The target is a nuclear transport factor 2 family protein from Roseobacteraceae, or possibly one domain of it. The site is a largely hydrophobic surface formed by helix, strand and loop residues, and the binder is a nanobody.

Target sequence: MTATLKDVIAEKSRQFEADFAAGDVAALVEGYYTADPVVIGQGIGTFTGPDGASAYFLGAVQDMKTAQLSTTSVQHEGSSAIETGRVVLTPRAGGAGDIHLAYVVVWQNGEDGWKVHMDYFMPAAA

Starting nanobody: QVQLQESGGGLVQPGGSLRLSCAASGTTISFNAMGWYRQAPGKERELVASIFLSTRIKYAESVEGRFTISRDNVKNTLYLQMNSLKPEDTAMYYCRDQWYGSWGQGTQVTVSS

Predicted complex (target, then binder):
């Protein structure tokens, strides 16, 4: 039985969450993103390539303890897919509450399987 | 609604120091892109310093080495430590939350000789 794309995305999301909680930015970036990703934070900036993605996530894991990903929708088109979803970030510093983001990501199925090529995130209501 | 309240401004002699505070409510600043801006009489509002996460801090060239942006995520408060103040630092200083586009009311810093 071939796993569905939603099953693949769920597995990748759990691995992302584990790598994030461990602070393992190298594993996170290599495992989740393609070789030449683009990560965009609304109002923050664009982080290109594996070095750009790594720079972003080094800061994120320093300030945030965990990330929890939830898929809202997936539109599959051949070797590409668009996923929308939500992230809840738990800060290491207490008292400020969790941070809620929305995302739109473009998945690509290449030689190394499904990985995220483009990742746009923005603030969301709780 | 995001609310930002600046404090800590005042009158100081050249070479002096001030610490500005920006208390935030209605948002959690630990992940927000936050900044300090200033507007001198007859000039446009300009970015002084910005912070996103602990690892992305930027300063205007005119203040680098003299000003330090920081935040206390537990108190949900943004700071600007201003050292070696010069008359040209005289301005109204504003705190900004870039994600909601919110501004505080400002706090006046006056450096007079």
């Amino acid at each position: 039985m071939t796993a569905t794309l939603k099953d693949v995305i769920a597995e990748k999301s759990r691995q992302f969450e584990a790598d994030f909680a461990a602070g393992d930015v190298a594993a996170l970036v290599e495992g989740y993103y393609t070789a030449d990703p683009v990560v965009i934070g609304q109002g923050i900036g664009t982080f290109t390539g594996p070095d750009g993605a790594s720079a972003y996530f080094l800061g994120a894991v320093q300030d945030m303890k965990t990330a929890q990903l939830s898929t809202t929708s997936v539109q599959h088109e051949g070797s590409s897919a668009i996923e929308t979803g939500r992230v809840v970030l738990t800060p290491r510093a207490g008292g400020a509450g969790d941070i809620h983001l929305a995302y739109v990501v473009v998945w690509q199925n290449g030689e190394d399987g499904w990985k995220v090529h483009m990742d746009y995130f923005m603030p969301a209501a709780a | 609604q995001v609310q930002l309240q600046e404090s800590g401004g005042g009158l100081v002699q050249p070479g002096g120091s001030l610490r500005l505070s920006c208390a935030a409510s209605g948002t959690t600043i630990s992940f927000n892109a936050m900044g300090w801006y200033r507007q001198a009489p007859g000039k446009e509002r300009e970015l002084v310093a910005s912070i996103f996460l602990s690892t992305r801090i930027k300063y205007a060239e005119s203040v680098e080495g003299r000003f330090t942006i920081s935040r206390d995520n537990v108190k949900n408060t943004l700071y600007l430590q201003m050292n070696s103040l010069k008359p040209e630092d005289t301005a109204m200083y504003y705190c900004r939350d870039q994600w909601y586009g919110s501004w505080g009311q400002g706090t006046q810093v006056t450096v007079s000789s």

Residues are numbered sequentially along each chain, not by an antibody scheme, and every mutation is in the binder. All structures and effects on binding come from a computer model's assessment of the interface, and none is measured.

## Position 52

What is the predicted verdict on histidine in place of Phe52? No real change in binding, so the starting nanobody remains the working design. Both rings lie against target Ile44 and Tyr56 from CDR2, and histidine adds a hydrogen bond to that tyrosine. Losses elsewhere may offset it, among them the salt bridge from binder Arg71 to target Asp63.

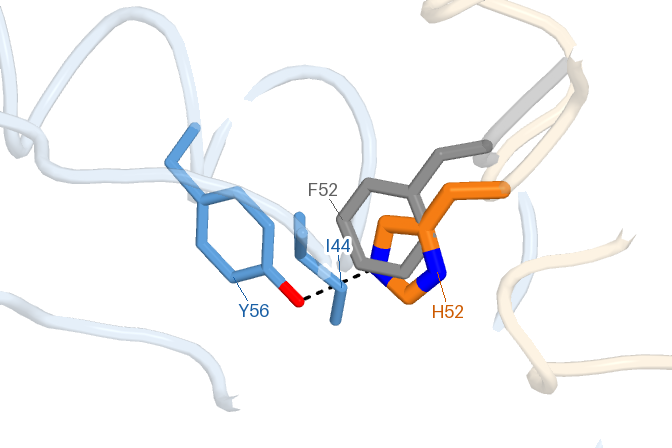
Histidine (orange) in place of Phe52 (gray), with target Ile44 and Tyr56 in blue. Each close-up shows one of several predicted models, with close polar atoms joined by dashes; the text follows the consensus of the predictions, so the two can differ.

## Positions 53 and 56

With serine in place of Leu53 and proline in place of Arg56, is modelled binding tighter, looser or the same? Much looser. Leu53 had covered target Tyr56, Gly59, Ala60 and Asp63, and binder Arg56 had met target Phe47. The variant cannot be placed reliably, perhaps because serine offers less surface or proline distorts CDR2.

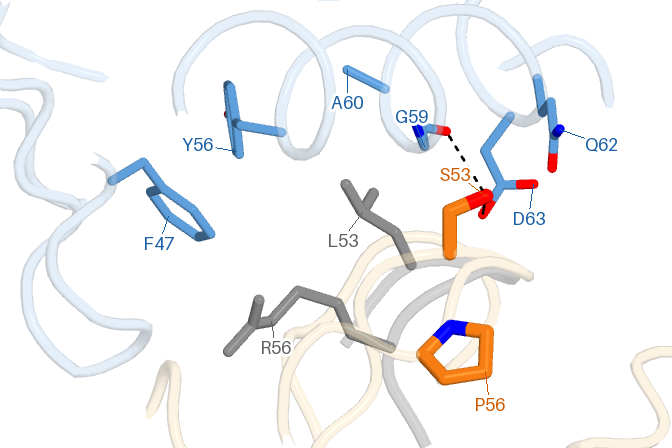
Serine in place of Leu53 and proline in place of Arg56, with target Phe47, Tyr56, Ala60 and Asp63.

## Positions 32 and 99

Are aspartate in place of Asn32 and valine in place of Trp99 expected to increase affinity? Yes, a large increase is expected, and both enter the working design. In CDR3, valine keeps tryptophan's contacts with target Ile44 and Pro123 but gives up Leu101, Phe121 and a hydrogen bond to the Gln42 backbone. Binder Ala33 now reaches target Ile44, suggesting a closer fit. Neither residue at binder position 32 touches the target steadily, but the gain cannot be assigned to either mutation alone.

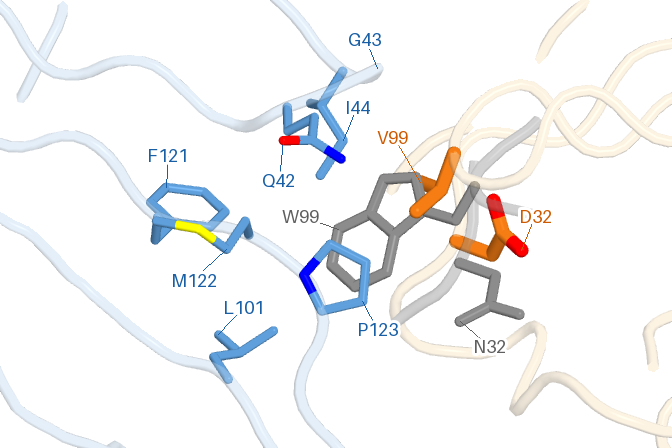
Valine in place of Trp99 and aspartate in place of Asn32, with target Gln42, Ile44, Leu101, Phe121 and Pro123.

## Positions 31 and 99

Do proline in place of Phe31 and isoleucine in place of Val99 weaken or strengthen the predicted association? They weaken it greatly, leaving no dependable arrangement of the complex. Phe31 of CDR1 had sat among hydrophobic target residues, including Met64, Leu89 and Phe121. Losing that ring is a plausible cause, though isoleucine may also fit poorly.

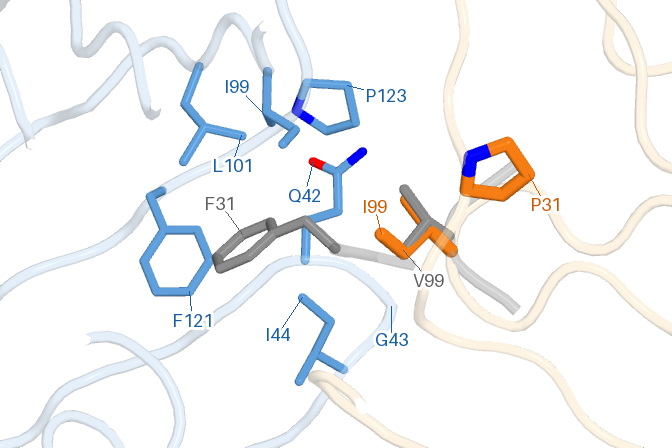
Isoleucine in place of Val99 and proline in place of Phe31, overlaid on the earlier pose, with target Ile44, Leu101, Phe121 and Pro123.

## Positions 28 and 99

Would isoleucine in place of Thr28 and methionine in place of Val99 make a stronger or weaker binder? A far weaker one, by prediction. Binder Thr28 had rested on target Ile99, and binder Val99 on target Ile44 and Pro123. The variant's placement is too uncertain for contacts to show which larger side chain is responsible.

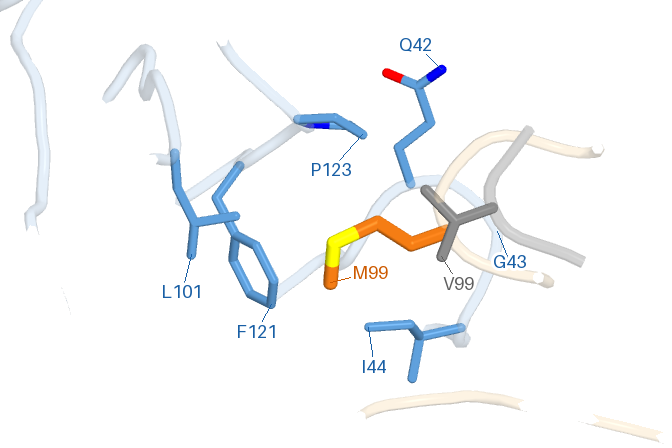
Methionine in place of Val99, with target Ile44, Leu101, Phe121 and Pro123.

## Position 100

Were the binder to carry glycine in place of Tyr100, how would it fare? Likely worse than the working design. The CDR3 tyrosine lies against target Pro123, whereas glycine makes no lasting contact. Aromatic rings pair well with proline, so the loss probably reflects that missing surface, or a floppier loop.

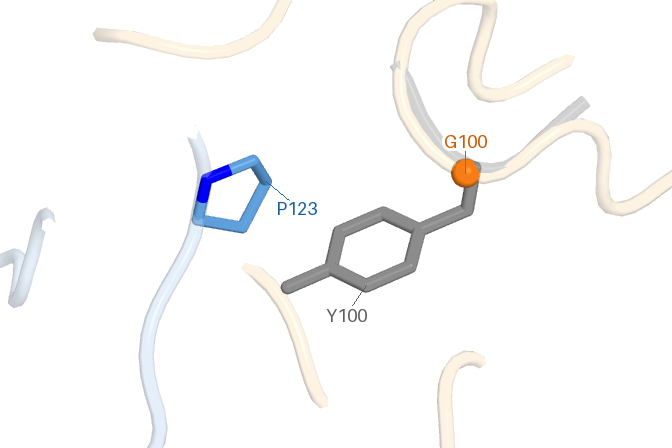
Glycine in place of Tyr100, with target Pro123.

## Positions 30 and 98

What is the verdict on valine in place of Ser30 and asparagine in place of Gln98? Favorable: stronger binding is predicted, and both are carried forward. Serine had only grazed target Met64, Pro91 and Ile99, while valine settles against Asp63, Met64 and Pro91. Binder position 98 skims target Gly43 either way, and binder Thr28 gains a hydrogen bond to the backbone of target Ala96. The added nonpolar packing is a likely explanation, though the mutations are not tested separately.

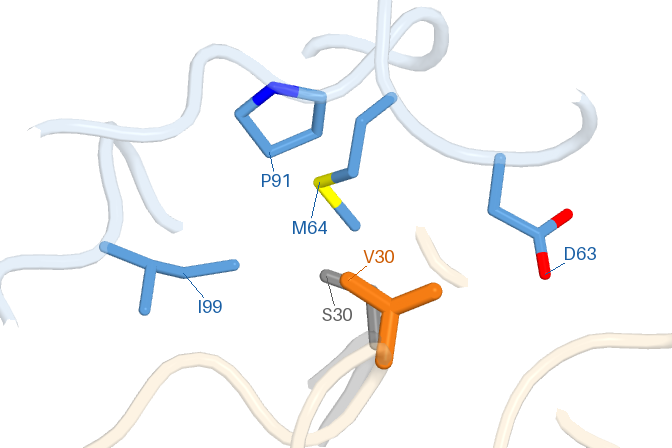
Valine in place of Ser30, with target Asp63, Met64, Pro91 and Ile99.

## Position 52

Does tyrosine in place of Phe52 give tighter, looser or unchanged binding? Much looser, in the model. The ring still meets target Ile44 and Tyr56, but CDR1 contacts shift: binder Thr28 loses its hydrogen bond and packing with target Ala96, and binder Val30 trades target Asp63 for Ile99. The extra hydroxyl may be hard to accommodate without displacing the nanobody.

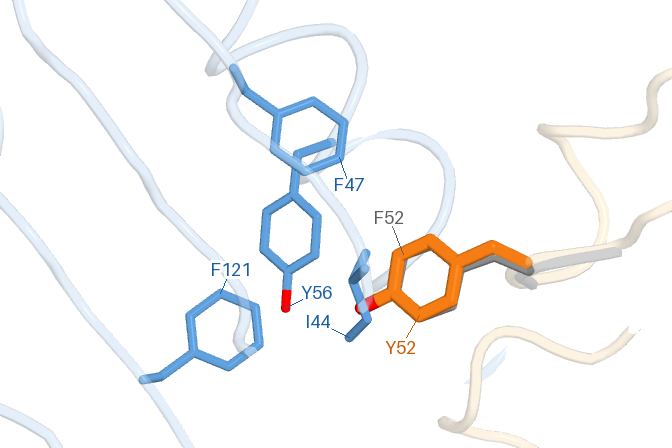
Tyrosine in place of Phe52, with target Ile44, Phe47, Tyr56 and Phe121.

## Positions 53 and 56

Should glycine in place of Leu53 and leucine in place of Arg56 raise affinity? No, a large decrease is expected. The old side chains had covered target Gly59, Ala60, Asp63 and Phe47, and the variant finds no convincing position. Removing Leu53 from the target helix may be the cause, though the other mutation could contribute.

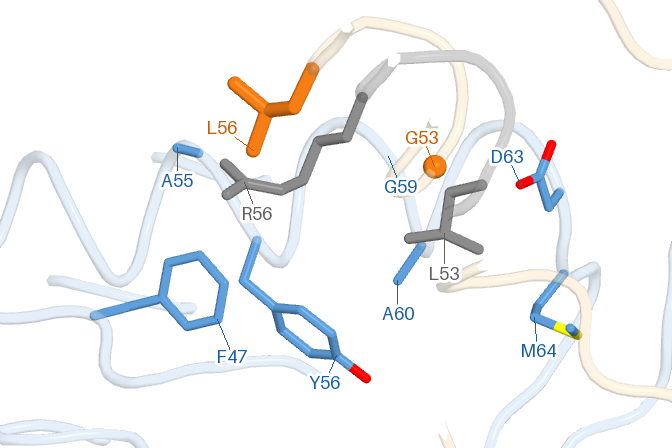
Glycine in place of Leu53 and leucine in place of Arg56, with target Phe47, Gly59, Ala60 and Asp63.

## Position 99

Does tryptophan in place of Val99 weaken or strengthen the computed association? It weakens it. Tryptophan keeps target Ile44 and Pro123, adds target Ile99 and Leu101, and hydrogen bonds to the Gln42 backbone. Despite further gains elsewhere, binder Thr28 loses its hydrogen bond to target Ala96, and binder Val30 leaves target Pro91. The bulky ring may unsettle CDR1, so a wider reach need not mean a better fit.

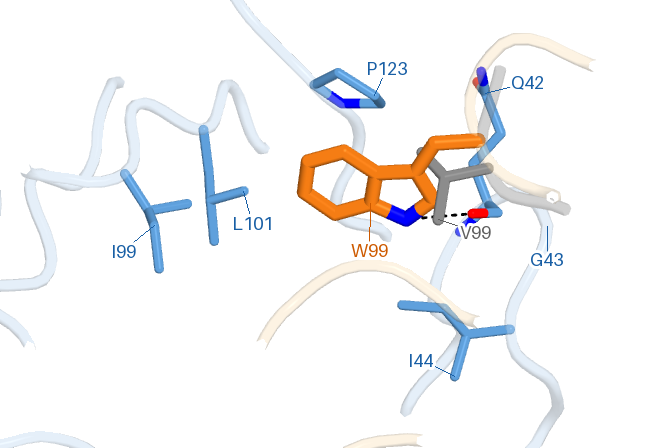
Tryptophan in place of Val99, with target Gln42, Ile44, Ile99, Leu101 and Pro123.

## Positions 30 and 98

With isoleucine in place of Val30 and glutamine in place of Asn98, is the binder stronger or weaker? Weaker, the model predicts. Isoleucine retains target Met64 and Pro91 but loses Asp63, and binder Thr28 parts from target Ala96. Glutamine turns a glancing contact with target Gly43 into a hydrogen bond to its backbone, which apparently does not compensate.

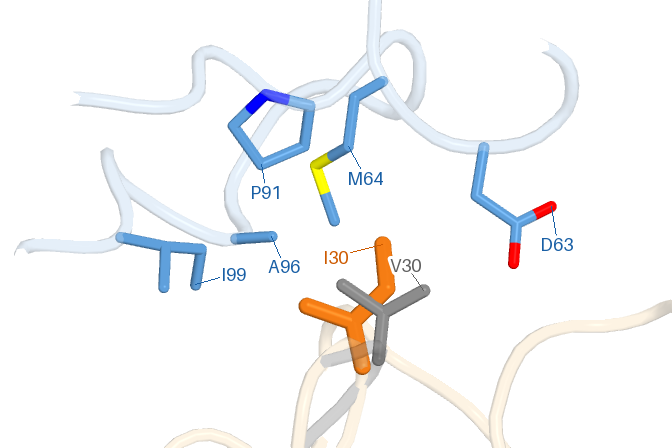
Isoleucine in place of Val30, with target Asp63, Met64, Pro91 and Ala96.

## Position 52

How would a variant with leucine in place of Phe52 compare with the working design? It would likely fare worse. Leucine holds target Ile44 but misses target Tyr56. Binder Phe31 also leaves that tyrosine for Ile44, although binder Leu53 picks it up. Since histidine is tolerated here, a flat ring may matter more than hydrophobicity alone.

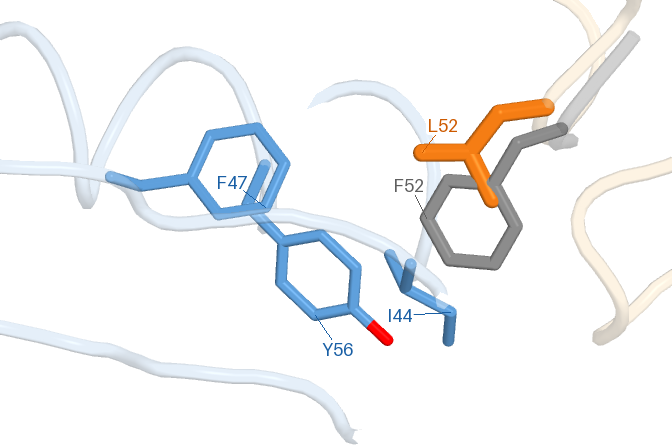
Leucine in place of Phe52, with target Ile44, Phe47 and Tyr56.

## Position 56

What is the binding verdict on phenylalanine in place of Arg56? Favorable: predicted binding is stronger, and the mutation joins the working design. Arginine had leaned only on target Phe47, whereas phenylalanine also reaches target Ala55 and Tyr56. Binder Phe31 gains target Ile44 as well. A neutral ring probably suits this aromatic patch better than a flexible, charged chain.

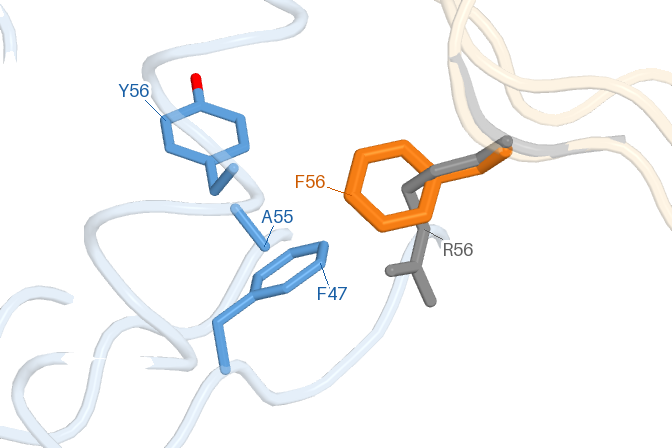
Phenylalanine in place of Arg56, with target Phe47, Ala55 and Tyr56.

## Positions 52 and 53

Is computed binding tighter, looser or the same with leucine in place of Phe52 and phenylalanine in place of Leu53? Far looser. Binder position 52 trades target Tyr56 for Phe47, while position 53 adds that tyrosine and binder Phe31 loses it. Binder Ser54 also loses its hydrogen bonds to target Asp63. Leucine at 52 is unfavorable on its own, and the larger neighbor may further disturb CDR2.

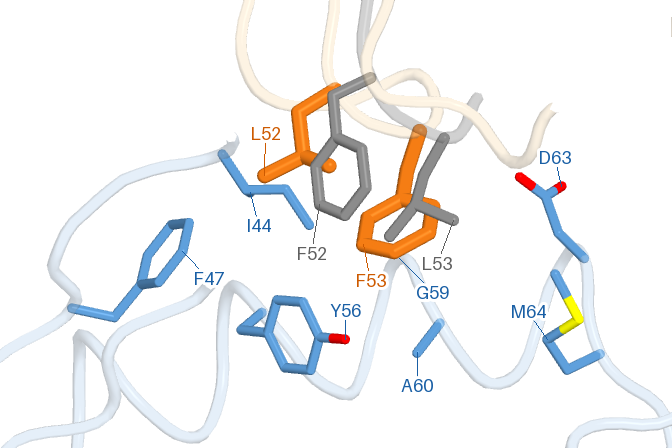
Phenylalanine in place of Leu53 and leucine in place of Phe52, with target Ile44, Phe47, Tyr56 and Asp63.

## Position 31

Is valine in place of Phe31 expected to increase affinity? No, a steep decrease is expected. Phenylalanine touches target Ile44, Tyr56, Met64, Leu89, Ile99, Leu101 and Phe121, and of these valine keeps only Ile99. Binder Val30 also loses target Pro91. Valine is hydrophobic too, but seems much too short to fill this pocket.

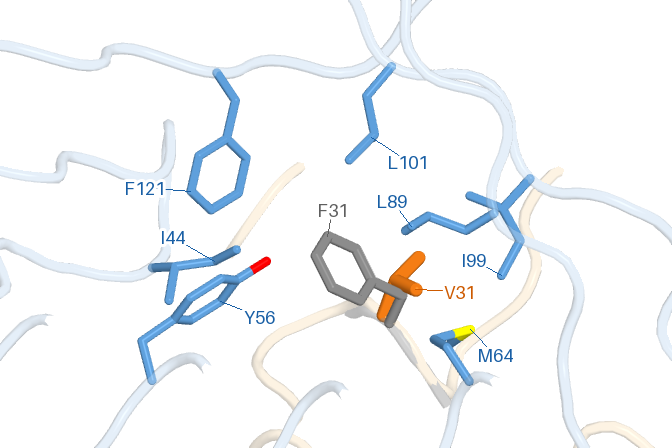
Valine in place of Phe31, with target Ile44, Tyr56, Met64, Leu89, Ile99, Leu101 and Phe121.

## Positions 98 and 99

Do glutamine in place of Asn98 and asparagine in place of Val99 weaken or strengthen the modelled association? They weaken it sharply. Binder position 98 still only brushes target Gly43, while valine's packing against target Ile44 and Pro123 fades to light contact. Binder Phe31 loses target Ile44 too. A polar amide probably suits this nonpolar patch poorly, although glutamine may share the blame.

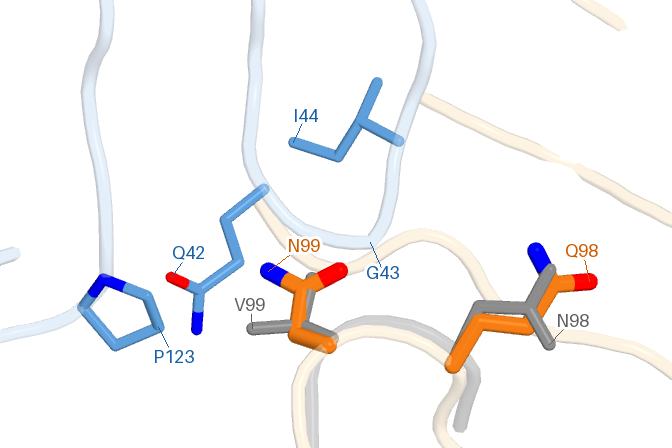
Asparagine in place of Val99 and glutamine in place of Asn98, with target Gln42, Gly43, Ile44 and Pro123.

## Positions 52 and 98

Would isoleucine in place of Phe52 and tyrosine in place of Asn98 give a stronger or weaker binder? Much weaker is the prediction, with no trustworthy geometry to inspect. Isoleucine removes the ring that met target Ile44 and Tyr56, and tyrosine adds bulk where asparagine just reached target Gly43. Either could be responsible.

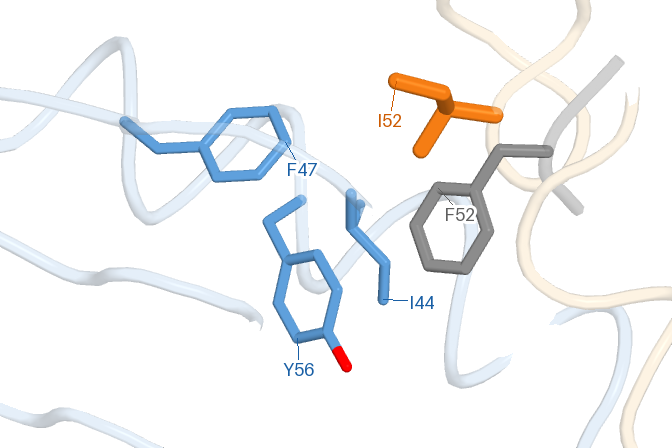
Isoleucine in place of Phe52, with target Ile44, Phe47 and Tyr56.

## Positions 33 and 53

How would the binder fare with phenylalanine in place of Ala33 and proline in place of Leu53? Likely far worse than the working design. Alanine had sat against target Ile44, and leucine against target Gly59, Ala60 and Asp63. The model cannot settle where this variant sits, so crowding by the ring and backbone strain from proline remain guesses.

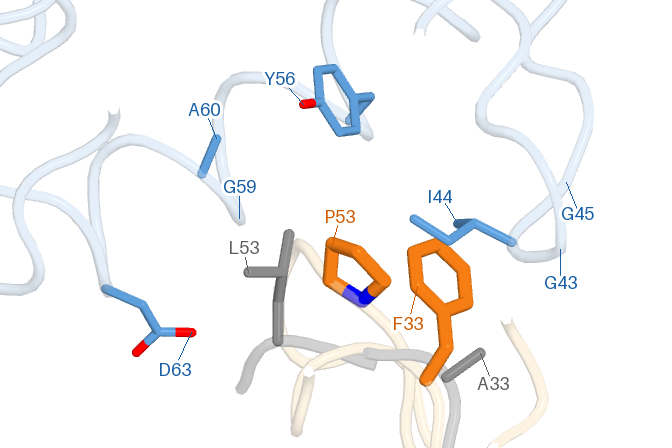
Proline in place of Leu53 and phenylalanine in place of Ala33, overlaid on the earlier pose, with target Ile44, Gly59, Ala60 and Asp63.

## The resulting design

Which design comes out best? The one carrying Val30, Asp32, Phe56, Asn98 and Val99. It is predicted to bind far better than the starting nanobody, and its interface is modelled with confidence.

Final sequence: QVQLQESGGGLVQPGGSLRLSCAASGTTIVFDAMGWYRQAPGKERELVASIFLSTFIKYAESVEGRFTISRDNVKNTLYLQMNSLKPEDTAMYYCRDNVYGSWGQGTQVTVSS

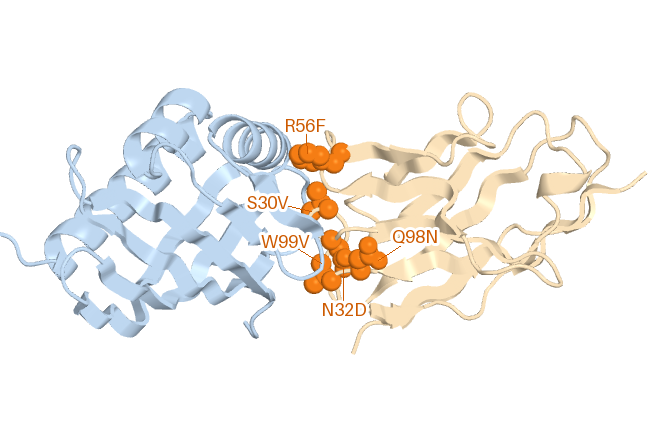
The final complex, with the target pale blue, the binder pale orange and the side chains that differ from the start as orange spheres.

What does this target want from a binder? The predictions favor a hydrophobic interface built around binder Phe31, whose ring fills the pocket lined by target Met64, Leu89, Leu101 and Phe121. In CDR2 they favor a compact ring at 52 against target Ile44 and Tyr56, and phenylalanine at 56 beside target Phe47. Leucine at binder position 53 seems worth keeping on the helix, though it is only ever replaced alongside another mutation. Binder Ser54 and Arg71, both untested, supply polar contacts to target Asp63.

Around that core, the predictions favor small nonpolar side chains, with valine at binder position 99 and probably at 30, and a ring at 100 against target Pro123. They disfavor shrinking binder Phe31 or Tyr100, putting tyrosine or an aliphatic chain at 52, and placing tryptophan at 99. On the less certain evidence of paired mutations, they also argue against a polar residue at 99 and proline in the contacting loops.